# Nanobody design against the addiction module toxin RelE

The target is the addiction module toxin RelE from unclassified Candidatus Peregrinibacteria, or possibly one domain of it.

Target sequence: MVIFKFTKYAKRQFLKFENDIQLRITDKLKYLKSHPDIFSILVLMKDSRFTTHRLRVGSYRLILRLNVHKKNYIEFIVVKAGDRREVYK

Starting nanobody, numbered sequentially along the chain: QVQLQESGGGLVQAGGSLRLSCAASGNIDNINIMGWYRQAPGKERELVASISSNGIAKYADSVKGRFTISRDNAKNTVYLQMNSLKPEDTAVYYCAATQVSPDPGDGGGGYLDRYWGQGTQVTVSS

The predicted pose of the binder on its target:
Amino acid sequence: MVIFKFTKYAKRQFLKFENDIQLRITDKLKYLKSHPDIFSILVLMKDSRFTTHRLRVGSYRLILRLNVHKKNYIEFIVVKAGDRREVYK
Amino acid sequence: QVQLQESGGGLVQAGGSLRLSCAASGNIDNINIMGWYRQAPGKERELVASISSNGIAKYADSVKGRFTISRDNAKNTVYLQMNSLKPEDTAVYYCAATQVSPDPGDGGGGYLDRYWGQGTQVTVSS
Repeated sequence: MVIFKFTKYAKRQFLKFENDIQLRITDKLKYLKSHPDIFSILVLMKDSRFTTHRLRVGSYRLILRLNVHKKNYIEFIVVKAGDRREVYK
Repeated sequence: QVQLQESGGGLVQAGGSLRLSCAASGNIDNINIMGWYRQAPGKERELVASISSNGIAKYADSVKGRFTISRDNAKNTVYLQMNSLKPEDTAVYYCAATQVSPDPGDGGGGYLDRYWGQGTQVTVSS
């Protein structure tokens, strides 16, 4: 089971995106929940203490923290989301 | 849970019109984007039109100028007016909605959810 939990901040950012971006992100997360090897798609972030991975959706990024990793349960926290030029600031 | 019920599909001649309706019921708080997808036999489901809770509408290029999406927030219903119909518009049309549900253990965070109707057949004869 794979869970993506948005922080208050990330949820606020997401809700400001245009319709098609919100739909594409939602569909991408659904795809990841059913993927046999989710870690083959996520990009590891080596230089951060609080964030572990990022998800690319076109020019947008979701910045993730791997919060729980058990045999049958993976939980990511979506810490922030945005266009690649803005999200790393 | 959110339930979506489509209506208004049917058989129509090319050049004709149909109006699809989709009513949302159940736990309808925080429904954000509603829209219409379609799936023709042997093809992938594709987005036709979407509308946000504040009325911002978007359309696929193949239907621009012919289809109009609208939303009645008081009735939690979305409509798709389909004009100048073509045989290539023949498909099962699905209503869809997104919801940003609150996290019970977190006062500000949340989860993304996605709901689908059962679909309604639209057949356009030449």

All structures and effects below come from a prediction model, and real binding may differ.

## 1. I33A/G108P

I33A/G108P is predicted to be severely damaging, with no reliable binding pose. In the starting design, CDR1 Ile33 rests against target Asn19, Gln22 and Leu23, while CDR3 Gly108 only grazes target Lys8 and Lys11. Alanine may leave a gap, or proline may restrict the loop.

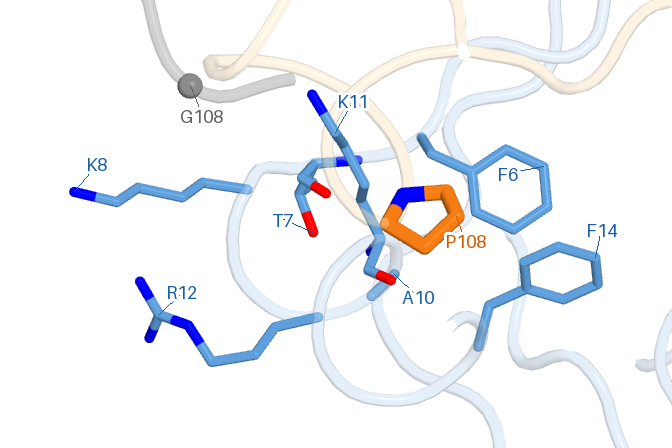
G108P near target Phe6, Lys8 and Lys11, with the old side chain gray, the new one orange and target residues blue. In every panel, a dashed line is a polar contact in that particular model; a bond that most other predictions lack is treated as absent in the text.

## 2. S52N/G108Y

The S52N/G108Y mutant is predicted to bind worse than the start. CDR2 Asn52 turns a faint contact with target Asn19 into a hydrogen bond. Tyr108 packs against target Thr7 and Ile77 and hydrogen-bonds to Arg65. These added contacts do not explain the decline.

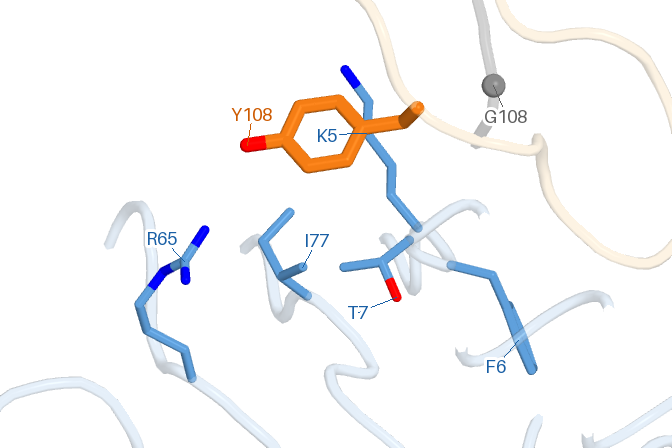
G108Y with target Thr7, Arg65 and Ile77.

## 3. T98D/L112Y

For T98D/L112Y the predicted effect is strongly negative, and the model finds no dependable pose. CDR3 Leu112 normally sits against target Phe6, Phe14 and Thr26, where tyrosine may be too large. Binder Thr98 lies beside target Leu23, probably a poor neighbor for a charged aspartate.

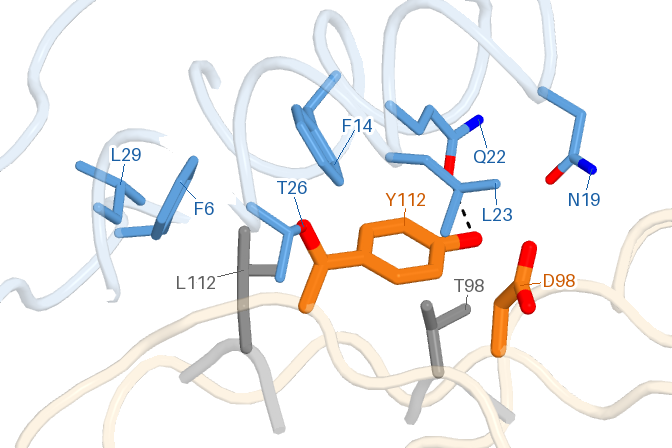
L112Y and T98D with target Phe6, Phe14, Leu23 and Thr26.

## 4. D106G

D106G is predicted to be beneficial and becomes the current lead. CDR3 Asp106 only brushes target Lys5, and the glycine makes no steady contact. Binder Arg114 also loses its packing on target Thr26. With no contact gained, the benefit may come from a more flexible loop.

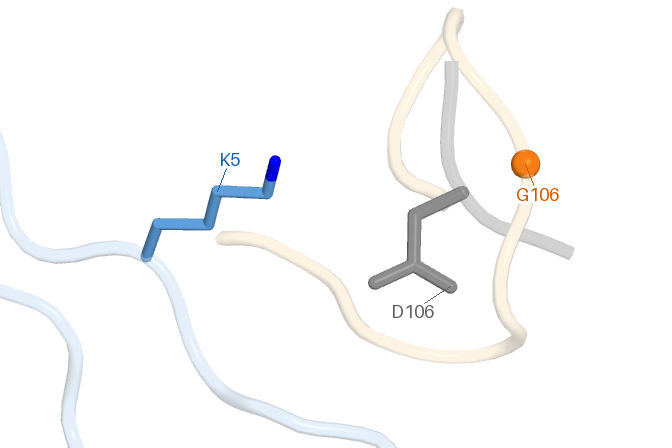
D106G near target Lys5.

## 5. S52N/L112V

Added to D106G, S52N/L112V is predicted to bind better and is carried forward as the current lead. Asn52, like the serine, hardly reaches target Asn19, while Val112 keeps leucine's contacts with target Phe6, Phe14 and Thr26.

Binder Leu47 and Val100 gain packing on target Asp20 and Leu15, respectively. A salt bridge forms between binder Asp113 and target Lys33, replacing one between binder Arg114 and target Asp27. The smaller valine may let CDR3 settle differently, but neither substitution is tested alone.

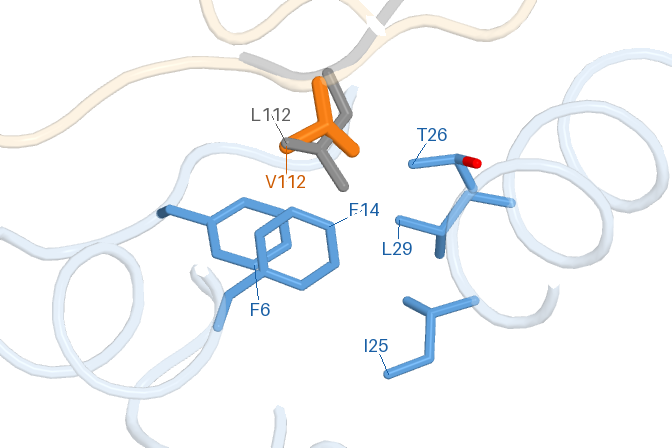
L112V with target Phe6, Phe14 and Thr26.

## 6. A57W/G109P

A57W/G109P is predicted to be highly deleterious, leaving the pose uncertain. In the current lead, the backbone of CDR3 Gly109 hydrogen-bonds to target Lys11, an arrangement proline could distort. Tryptophan also adds bulk in CDR2, where Ala57 just reaches target Asn19.

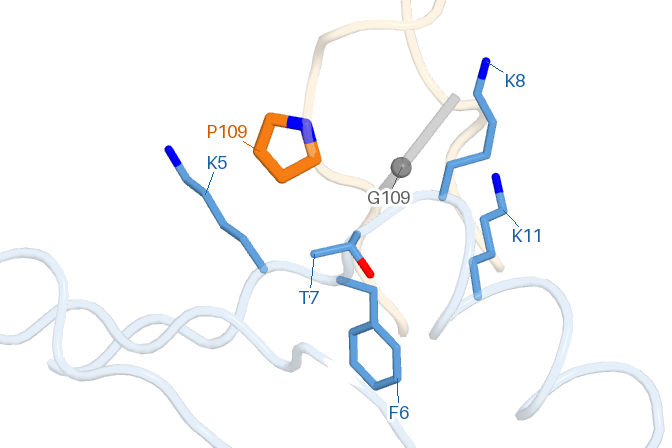
G109P with target Phe6, Lys8 and Lys11.

## 7. P102V/V112N

The P102V/V112N mutant is predicted to bind much worse. Asn112 trades packing on target Phe6, Phe14 and Thr26 for hydrogen bonds to Thr26 and Asp27. CDR3 Val102 now lies against target Phe6, Lys11 and Phe14, whereas the proline only grazed Lys11.

The pose shifts, pulling binder Leu47 off target Asp20 and Leu23, and binder Thr98 off target Thr26. A polar residue at 112 probably cannot hold the loop against the two phenylalanines.

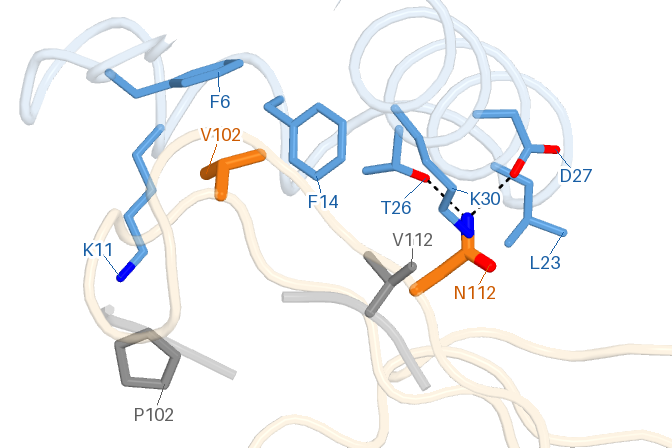
V112N and P102V with target Phe6, Lys11, Phe14, Thr26 and Asp27.

## 8. A57R/G108R

A57R/G108R has a strongly negative predicted effect and yields no convincing complex. Both replaced residues make only marginal contacts, Ala57 with target Asn19 and Gly108 with target Lys8 and Lys11. Those lysines may repel Arg108, though Arg57 could also be responsible.

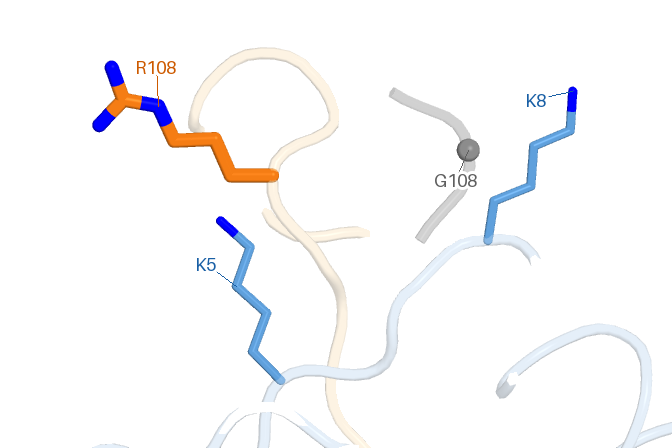
G108R near target Lys5 and Lys8, overlaid on the current lead's pose.

## 9. G107R

G107R is predicted to be neutral, and the current lead stays. Like the glycine, CDR3 Arg107 makes only glancing contact with target Lys8, which suggests that its side chain lies largely outside the interface.

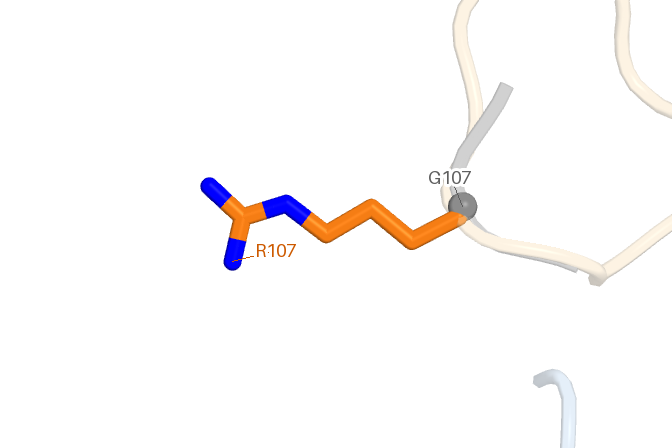
G107R, with no target residue close enough to draw.

## 10. S50V/G110L

S50V/G110L is predicted to be very damaging, and no pose can be trusted. CDR2 Ser50 hydrogen-bonds to and packs against target Asn19, and valine lacks its hydroxyl. CDR3 Gly110 pairs backbone to backbone with Phe6 in a target strand, a close approach that may leave no room for leucine.

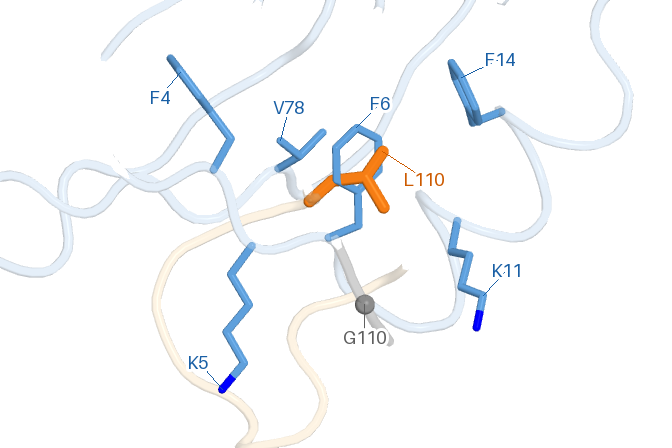
G110L overlaid on the current lead's pose, with target Phe4, Lys5, Phe6 and Phe14.

## 11. P102L/Y111L

With P102L/Y111L, predicted binding is far worse. CDR3 Tyr111 spans target Ile3 and Lys5, but leucine reaches only Lys5. Leu102 stays as peripheral to target Lys11 as the proline.

The binder's Arg114 regains its salt bridge to target Asp27, but its Leu47, Gly109 and Asp113 lose contacts with target Asp20, Lys11 and Lys33, respectively. Losing the aromatic ring or the proline's rigidity may unsettle the loop.

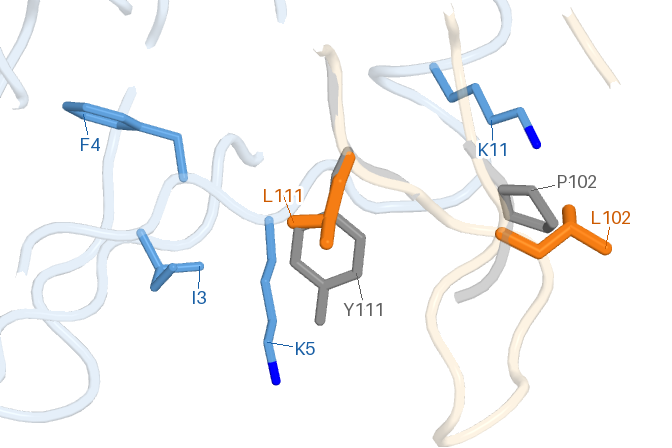
Y111L and P102L with target Ile3, Lys5 and Lys11.

## 12. I56L/Y111R

I56L/Y111R is predicted to be strongly deleterious. CDR2 Leu56 keeps the backbone hydrogen bond to target Asn19, but Arg111 only skims target Ile3, Phe4 and Lys5. The lost tyrosine packing is the likelier cause, perhaps worsened by placing a positive charge beside target Lys5.

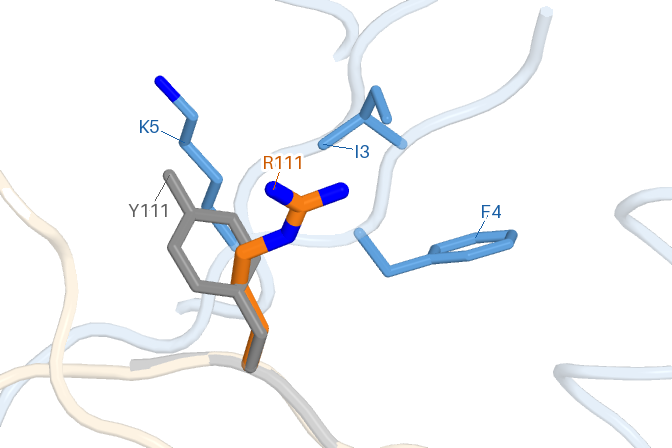
Y111R with target Ile3, Phe4 and Lys5.

## 13. I33Y/T98S

The predicted effect of I33Y/T98S is sharply negative. Tyr33 keeps isoleucine's contact with target Asn19 but loses Gln22 and Leu23. Ser98 gives up threonine's packing on target Leu23 and Thr26 and merely grazes Gln22.

Binder Tyr37 and Trp116 move onto target Leu23, while binder Leu47 and Arg114 lose their hold on it and the Ile56 backbone bond to target Asn19 breaks. Compact, branched side chains seem to fit this helix better.

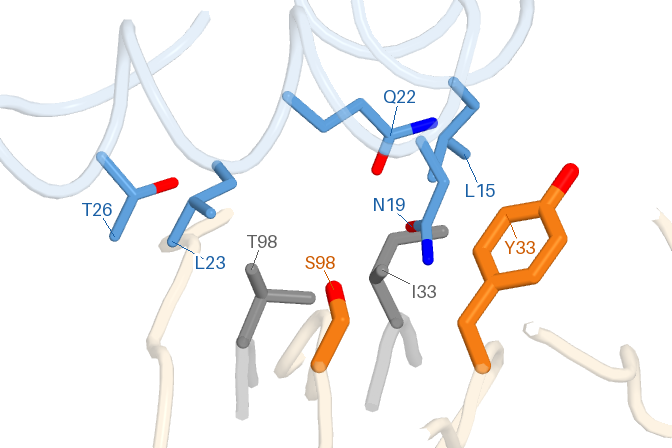
I33Y and T98S with target Asn19, Gln22, Leu23 and Thr26.

## 14. T98I/V112I

T98I/V112I is predicted to be tolerated, without displacing the current lead. Ile98 adds target Gln22 to the contacts with Leu23 and Thr26, while Ile112 keeps target Phe6 and Phe14 but loses Thr26. Binder Trp116 gains packing on target Asp27, and binder Val100 leaves target Leu15. Gains and losses appear to cancel.

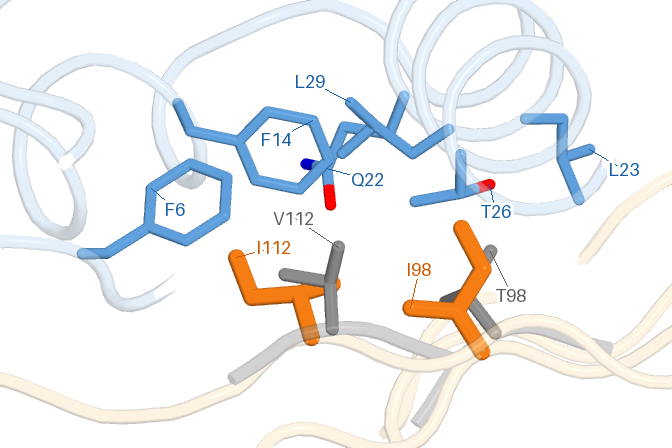
V112I and T98I with target Phe6, Phe14, Gln22, Leu23 and Thr26.

## 15. I33V/G108Y

I33V/G108Y is predicted to be advantageous and becomes the current lead. Val33 preserves packing on target Asn19, Gln22 and Leu23. Tyr108 lies against target Lys5, Phe6, Thr7 and Ile77, a surface where glycine made no such contacts.

Binder Gly109 gains a backbone-to-backbone hydrogen bond with target Phe6. Binder Thr98 and Trp116 add packing on target Gln22 and Asp27, respectively, while binder Asp103 loses its salt bridge to target Lys5. G108Y was also part of the poorer mutant 2, so any benefit from it may depend on Gly106, Val112 or Val33.

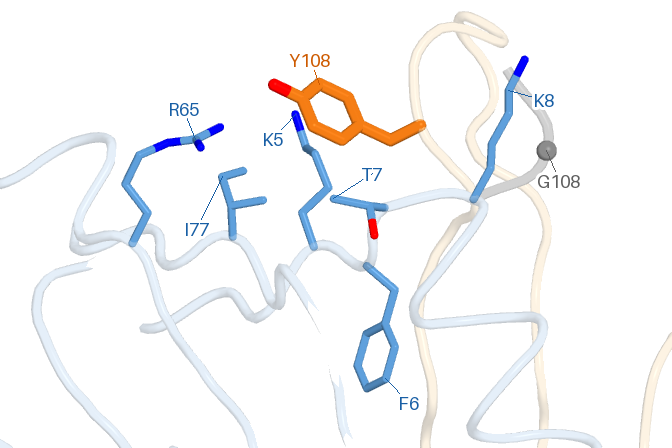
G108Y with target Lys5, Phe6, Thr7 and Ile77.

## 16. I56Q/G107Y

The I56Q/G107Y mutant is predicted to bind about as well as the current lead, which is retained. Gln56 keeps the hydrogen bond to target Asn19, as expected for a backbone contact. Tyr107 stays at the fringe of target Lys8. Binder Tyr108 loses packing on target Phe6 and Thr7 with little apparent cost.

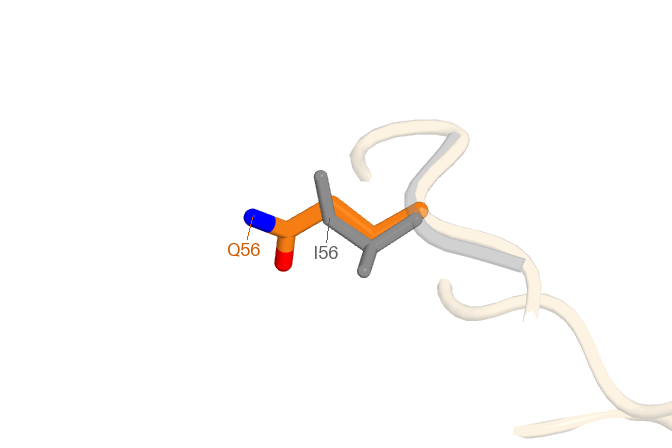
I56Q, with no target residue within drawing distance.

## 17. N32D/S50D

N32D/S50D is predicted to be severely damaging, with no well-defined pose. In the current lead, CDR1 Asn32 hydrogen-bonds to target Gln22, and binder Ser50 to target Asn19. Aspartate side chains cannot donate hydrogen bonds and are costly to bury, and target Asp20 may repel Asp50. Either substitution could be the cause.

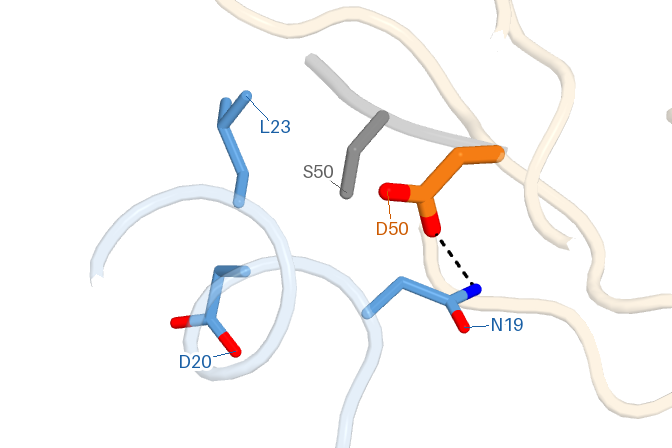
S50D with target Asn19, Asp20 and Leu23.

## The best design and what the predictions favor

The best design is mutant 15, which carries I33V/S52N/D106G/G108Y/L112V. It is predicted to bind far better than the start, with a confidently modelled interface.

Final sequence: QVQLQESGGGLVQAGGSLRLSCAASGNIDNINVMGWYRQAPGKERELVASINSNGIAKYADSVKGRFTISRDNAKNTVYLQMNSLKPEDTAVYYCAATQVSPDPGGGYGGYVDRYWGQGTQVTVSS

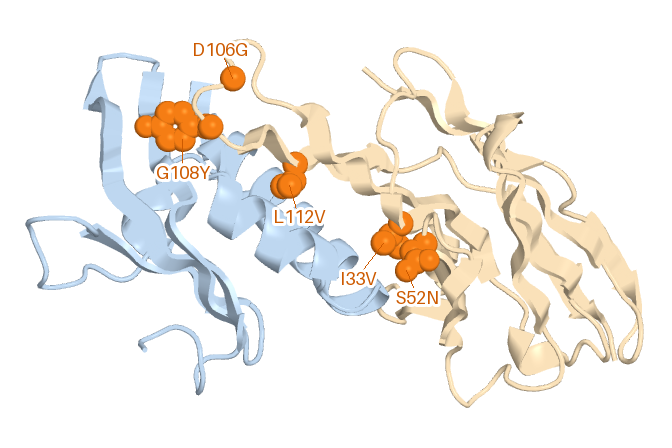
The final complex, with the target pale blue, the binder pale orange and side chains that differ from the start as orange spheres.

Most substitutions come in pairs, so preferences at single positions are inferences. The predictions favor a CDR3 that follows the target strand, with Gly109 and Gly110 hydrogen-bonding to the backbone of target Phe6 and Tyr111 covering target Ile3 and Lys5. Binder position 112 suits valine, isoleucine or leucine against target Phe6 and Phe14. Glycine is favored over aspartate at 106, and tyrosine at 108 can extend the interface to target Ile77 in a suitable background.

On the target helix running through Asn19 to Lys30, the predictions favor compact, branched binder residues: valine or isoleucine at 33, and threonine or isoleucine at 98. Binder Leu47, Arg114 and Trp116 add packing, and uncharged Asn32 and Ser50 supply hydrogen bonds. Salt bridges from binder Lys58 and Asp113 to target Glu18 and Lys33 complete the interface. Binder positions 56 and 107 appear to accept varied side chains.

The predictions argue against replacing the binder's Gly109, Gly110, Tyr111 or Pro102, putting tyrosine or asparagine at 112, or making 33 much smaller or larger. Proline or arginine at 108, bulky residues at 57, and aspartate at 32, 50 or 98 appear only in mutants predicted to bind far worse and are best avoided.